The target is a bacteriocin immunity protein from Streptococcus.

Target sequence: MTEKEFTEELVDIILSDISMEERNIIIEAKNNIENNEFFYKIIFNLKLRLGFLGIKGKLSPVTSEFYAKLLHDFPGREWGVPIRKLPKDNK

Starting nanobody binder, numbered sequentially along its chain: QVQLQESGGGLVQAGGSLRLSCAASGRTDNVLIMGWYRQAPGKERELVATIFLNGVTFYADSVRGRFTIARDNAKNTVYLQMNSLNPEDTAVYYCNAVRLDLEEIVIDYYWGQGTQVTVSS

Structure prediction before any mutation:
Amino acid sequence: MTEKEFTEELVDIILSDISMEERNIIIEAKNNIENNEFFYKIIFNLKLRLGFLGIKGKLSPVTSEFYAKLLHDFPGREWGVPIRKLPKDNK
Amino acid sequence: QVQLQESGGGLVQAGGSLRLSCAASGRTDNVLIMGWYRQAPGKERELVATIFLNGVTFYADSVRGRFTIARDNAKNTVYLQMNSLNPEDTAVYYCNAVRLDLEEIVIDYYWGQGTQVTVSS
């Protein structure tokens, strides 16, 4: 999946029948692409924020399918290399 | 930590079936995704199927319609039913789990040791 194809998919998801919470996460990712944020950070934040919704049972089927594509297309180095831990803060 | 234990691999004739199992133990809360990958000799490891905590599934095109992934959340176990096997399905199959650590706010990946599936013609 190229960055262009990825951006087009984000737009499709934004226009889908999903929750506002899901939509805001995707819109933020699209905005970060447009502002030239490092792509690996955009992917990391998507995986984390959508994953959190998934644990709470708040992912729609469309967003769940997209999340699976994120894991497949952007698995990190060597399949399952841990994403860098964030400092413990609060939740 | 999460430990994954695979079983169910073996030798089978083309056209046959096998059922793989993978049981998760340890820190199994917040295991959002479980799934299967495979690696054939001389090839890169590839995704086969994944299943979410909520039951949504994803399949690689090469196995769609032949393989079925199912998850028993009460047992923290994932199953891969493999039907209509052909020699190109021969590989080591690895169980995978993705857990969200809500205290550290990180995404952790876990892998099994792998189970050999061999399909003879």

Every structure and binding effect here comes from computation, and none has been measured.

Suppose we make F52->R + Y109->S in the binder. Is it worth it?

Prediction: Probably not; binding is expected to fall sharply. The binder's F52, in CDR2, lies against target S64, Y67 and A68, while its Y109, in CDR3, hydrogen-bonds to target K47 and touches L71. The mutant has no reliable docked position. Losing aromatic surface may be the cause, but we cannot tell which change is responsible.

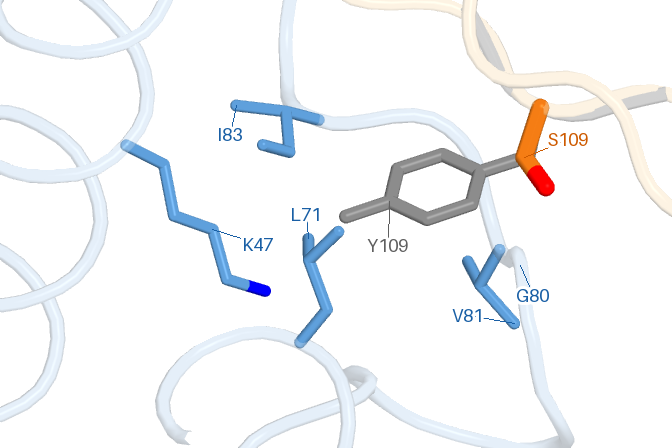
Y109->S, laid onto the parent's pose near target K47 and L71, with the old side chain gray, the new one orange and target residues blue. These views use one predicted model apiece and draw its polar contacts as dashes; only those that persist from model to model count as bonds in the text.

With I105->L, does the binder become less sticky toward the target?

Prediction: No, about equally sticky. This CDR3 side chain moves from target L48 to target F52, apparently trading one hydrophobic partner for another. The binder's Y37 and W111 lose their contacts with target W79 and G80, respectively. We keep the starting sequence as the parent.

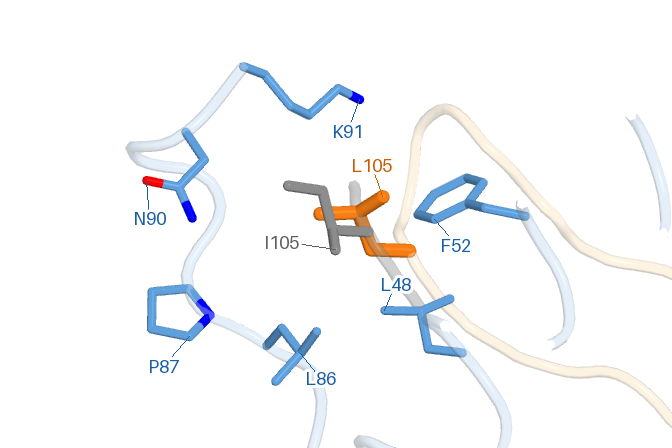
I105->L beside target L48 and F52.

Does V56->N help or hurt?

Prediction: It helps. Valine at this CDR2 position only rests against target S64. Asparagine keeps that contact and hydrogen-bonds to S64 and the backbone of target L59. Nearby, the binder's N54 also bonds to that backbone, and its L53 reaches target I55. Some contacts elsewhere drop out, but an amide seems well suited to these polar groups. This mutant becomes the parent sequence.

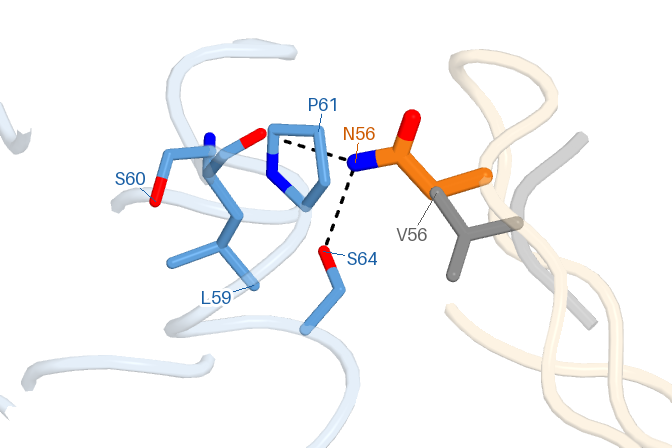
V56->N beside target L59, S60, P61 and S64.

What about V106->Y? Is that worth making?

Prediction: Not for binding; little difference is expected. In the parent sequence, this CDR3 valine has no consistent partner on the target. Tyrosine reaches target R77, but that contact seems to add little, and valine stays.

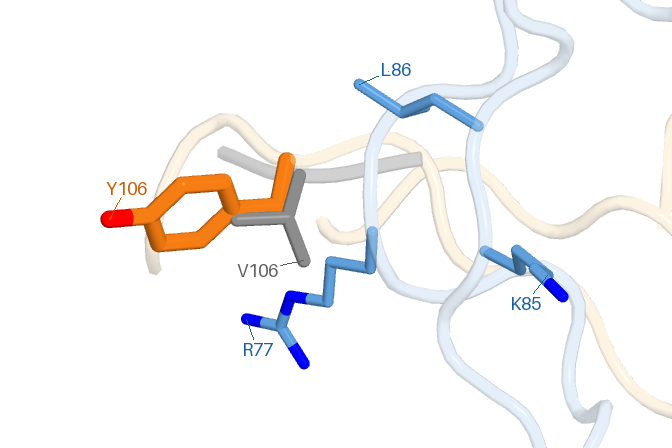
V106->Y near target R77, K85 and L86.

Would N56->I loosen the binder's hold?

Prediction: Yes, it loosens. Isoleucine still touches target S64, but its side chain cannot hydrogen-bond to S64 or L59. The binder shifts, and its L53, N54 and F58 lose contacts too. Both valine and isoleucine fare worse than asparagine, which suggests that hydrogen bonding is what counts here. We keep N56.

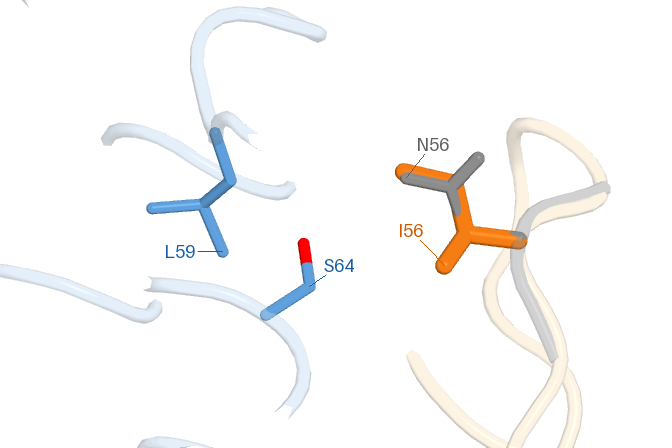
N56->I near target L59 and S64, with the old binder laid onto the new pose.

Does E103->D + I107->P in CDR3 help or hurt?

Prediction: It hurts a great deal. Neither acid at binder position 103 makes a lasting target contact. The binder's I107 lies against target K47, whereas proline only grazes R77, and binder L100 loses target F52. Proline restricts the backbone and may distort the loop, though the changes are not tested separately. Both are dropped.

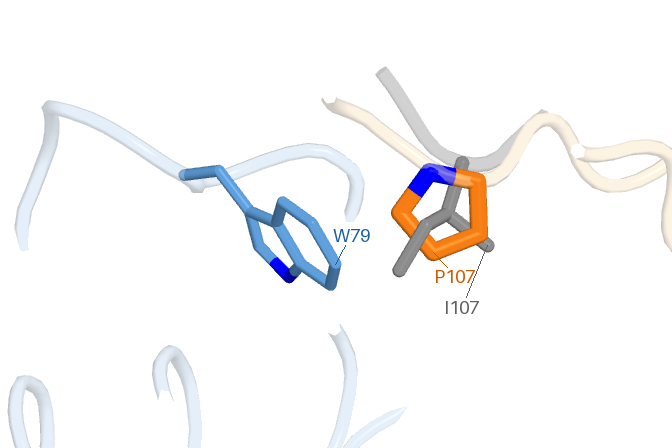
I107->P with target W79, the old binder laid onto the new pose.

Consider L32->D in CDR1. Is it worth it?

Prediction: Probably not; a steep drop in binding is expected. The binder's L32 nestles among target G51, G54, I55 and Y67. Glycines have no side chain, so they leave room on a helix for a nonpolar group to settle close. With aspartate, no convincing complex forms, probably because burying a charge there is costly. Leucine stays.

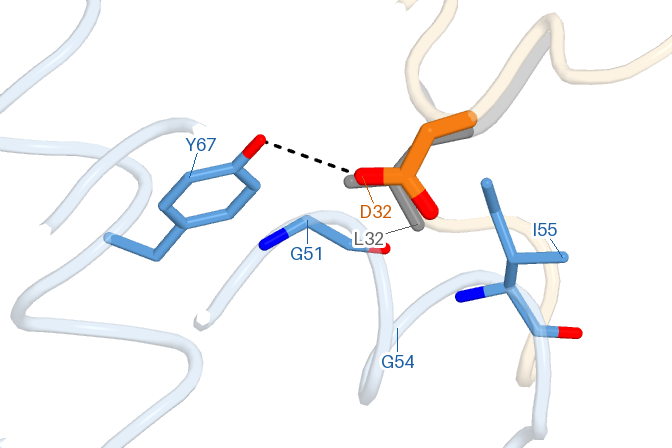
L32->D with target G51, G54, I55 and Y67.

With V106->M, does the binder become less sticky?

Prediction: No, it is about as sticky as before. Like valine, methionine finds no stable partner, although binder F58 picks up target K69. Taken with the tyrosine mutant, this suggests that position 106 contributes little. The parent sequence stands.

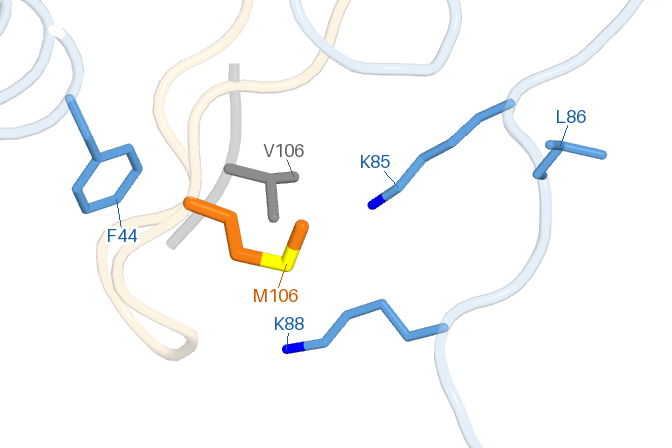
V106->M with target F44, K85, L86 and K88.

Does N54->S help or hurt?

Prediction: It hurts. The binder's N54, in CDR2, hydrogen-bonds to the backbone of target L59. Serine is also polar but may be too short, and it holds no lasting contact. Binder L53 and L100 also lose target I55 and F52, respectively. We keep asparagine.

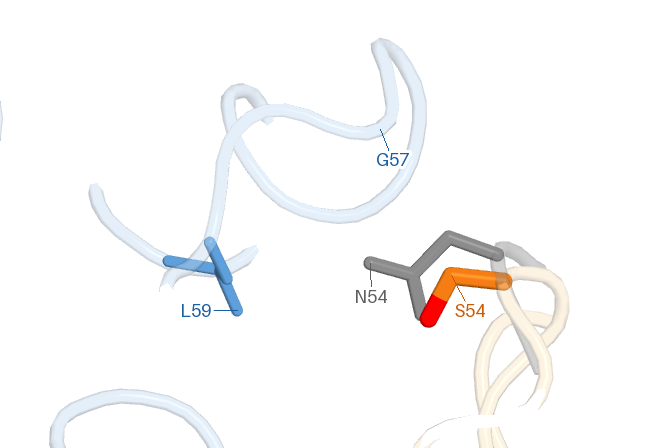
N54->S near target G57 and L59.

Is F52->V + L102->E worth making in the binder?

Prediction: Probably not; binding is expected to weaken greatly. The binder's F52 ring spans target L59, S64 and Y67, while valine just brushes S64. In CDR3, glutamate still meets the target's own F52, as leucine does, but puts a charge against a nonpolar ring. Either change could explain the loss, and neither is kept.

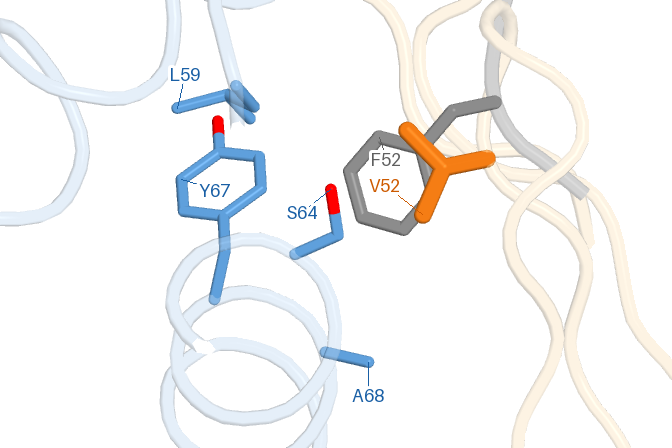
Binder F52->V with target L59, S64, Y67 and A68.

Would L32->K + L53->V make the binder less sticky?

Prediction: Yes, far less sticky. The binder's L32 covers the patch around target G51 and Y67, and its L53 touches target I55. The mutant finds no dependable pose. Lysine, like aspartate, brings charge to a largely nonpolar site, a plausible cause, although the shorter valine could contribute. We discard both.

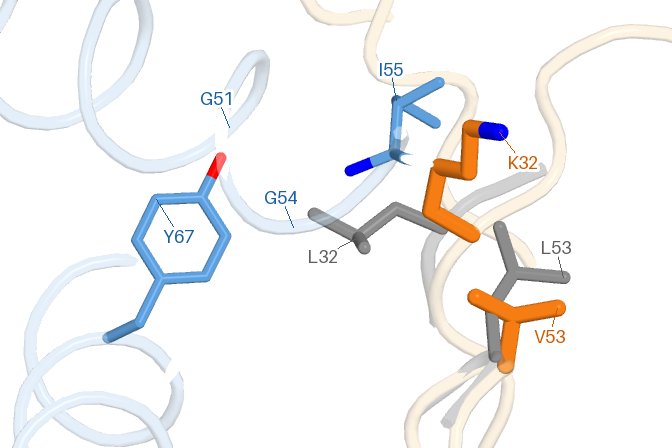
L32->K + L53->V laid onto the parent's pose, with target G51, G54, I55 and Y67.

Does V98->Y help or hurt?

Prediction: It hurts badly. Both side chains, at the base of CDR3, touch target L71. With tyrosine, however, binder F58 loses target A68, binder L100 loses target G51, and binder Y109 loses its hydrogen bond to target K47. The ring may be too bulky to let the surrounding surfaces meet. Valine stays.

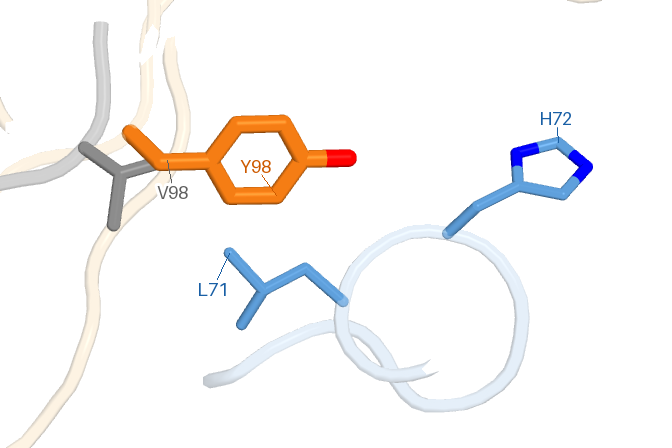
V98->Y beside target L71 and H72.

How about N54->V? Is it worthwhile?

Prediction: Probably not; a large loss of binding is expected. Valine touches target G57 but gives up the hydrogen bond to the L59 backbone, and a new contact between binder I33 and target L71 does not compensate. Serine also lacks that bond, so the site seems to need asparagine's reach as well as its polarity. N54 remains.

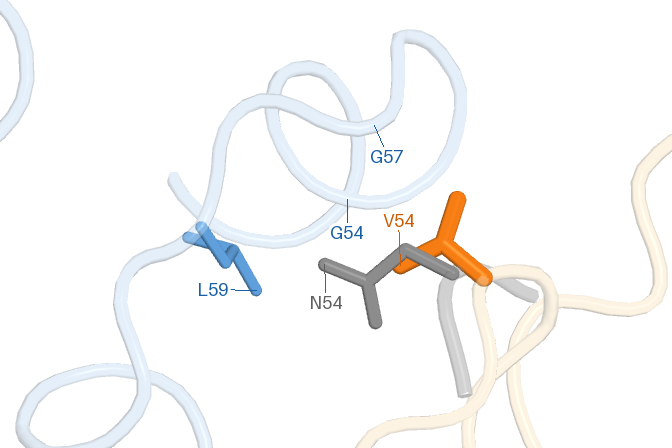
N54->V with target G54, G57 and L59.

With L100->N, does the binder lose some of its grip?

Prediction: Yes, it grips less well. This CDR3 leucine sits against target G51 and F52. Asparagine keeps G51 and hydrogen-bonds to target Y67 and the K47 backbone, but loses F52, while neighboring binder residues rearrange around target F44 and L48. The new bonds may not repay the cost of taking an amide out of water and losing hydrophobic contact. We keep leucine.

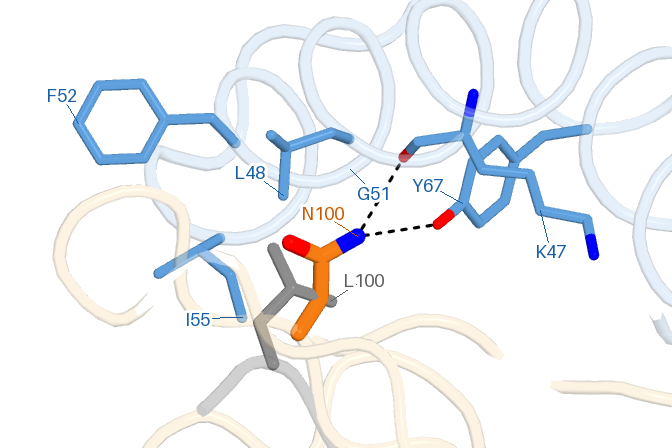
L100->N among target K47, L48, G51, F52, I55 and Y67.

Does L32->F help or hurt?

Prediction: It helps. Phenylalanine meets the same target residues as leucine: G51, G54, I55 and Y67. Its flat, uncharged ring probably covers the glycine patch more fully. Binder L100 loses target G51, but CDR2 gains contacts: N54 bonds to the target's G57 backbone, N56 reaches P61, and F58 reaches K69. This mutant becomes the parent sequence.

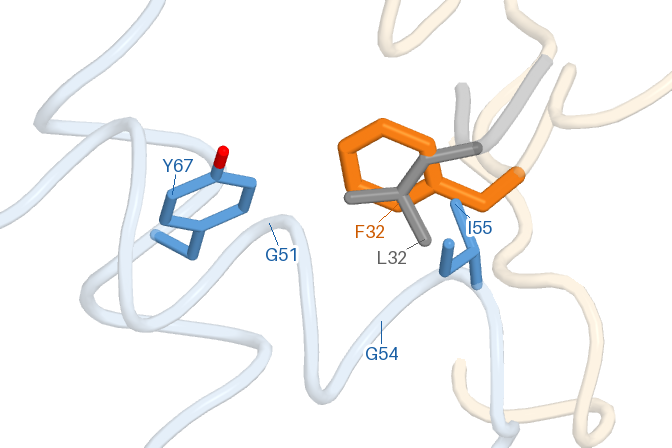
L32->F with target G51, G54, I55 and Y67.

Is I105->L worth making in this parent sequence?

Prediction: Not for binding; no real difference is expected. This time leucine keeps isoleucine's contact with target L48 and adds target F52. Either hydrophobic shape seems to serve, and isoleucine stays.

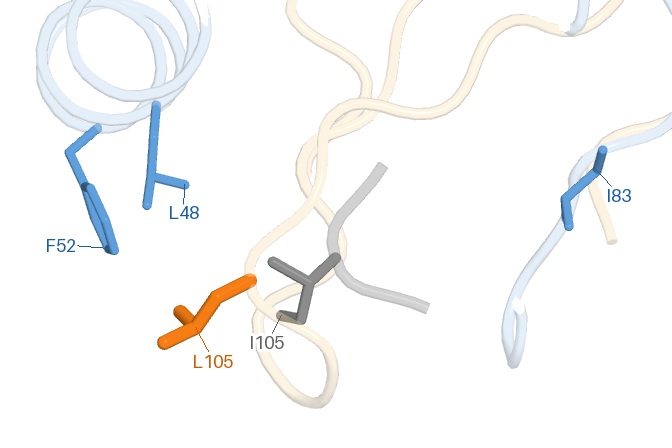
I105->L with target L48, F52 and I83.

With I33->M + Y109->R, does the binder become less sticky?

Prediction: No, it becomes stickier. In CDR1, I33 touches target Y67, and the longer methionine reaches A68 and L71 as well. In the parent sequence, Y109 bonds to the target's L71 backbone and lies against L71 and P75. Arginine preserves all that, adds a salt bridge to target E78, and pairs its backbone with those of target R77 and W79. Binder E104 gains a salt bridge to R77 and binder D108 engages W79, while binder L47 loses target H72. Both the wider nonpolar contact and the charge pairing could help, so neither change gets sole credit. We keep both.

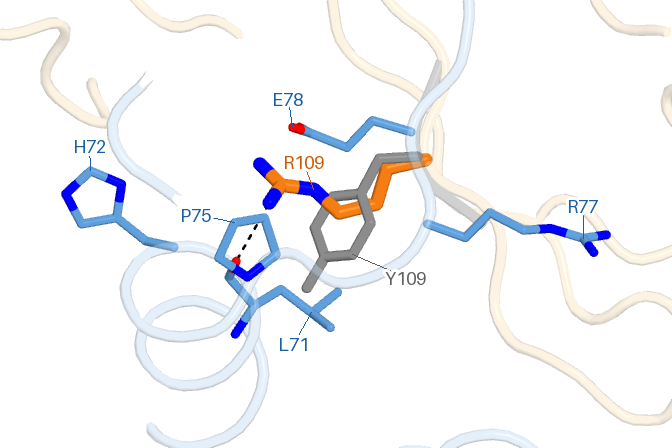
Y109->R with target L71, H72, P75, R77 and E78, the old binder laid onto the new pose.

The best design overall therefore carries L32->F + I33->M + V56->N + Y109->R. It is predicted to bind far better than the starting nanobody, with a confidently modelled interface.

Final sequence: QVQLQESGGGLVQAGGSLRLSCAASGRTDNVFMMGWYRQAPGKERELVATIFLNGNTFYADSVRGRFTIARDNAKNTVYLQMNSLNPEDTAVYYCNAVRLDLEEIVIDRYWGQGTQVTVSS

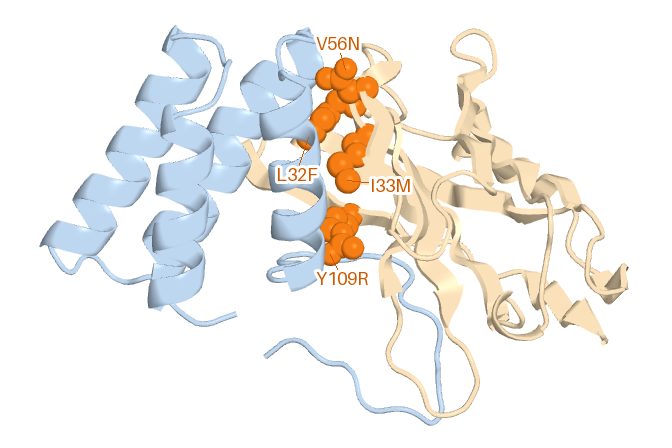
The final complex, with the target pale blue, the binder pale orange and side chains that differ from the start as orange spheres.

So what does this target want from a binder? On its helices, the predictions favor nonpolar side chains of the right size. Binder position 32 does best with phenylalanine over target G51, G54, I55 and Y67. Binder L100 and L102 cover target F52, and a compact valine at 98 suits target L71. The binder's F52 ring, against target L59, S64 and Y67, looks worth keeping, though it is only replaced alongside other changes.

Around target G57, L59 and S64, the predictions favor hydrogen bonds from asparagines at binder positions 54 and 56. They also favor M33 and R109 together, with methionine on the helix bearing target Y67 and L71, and arginine on the loop from target R77 to W79, where binder E104, D108 and W111 make polar contacts too. Binder positions 105 and 106 tolerate the changes tried without a predicted gain.

The predictions argue against charge at binder position 32, serine or valine at 54, branched hydrophobic residues at 56, a bulky ring at 98 and an amide at 100. They also suggest caution with proline at 107, glutamate at 102 and serine at 109, each seen only in a paired change.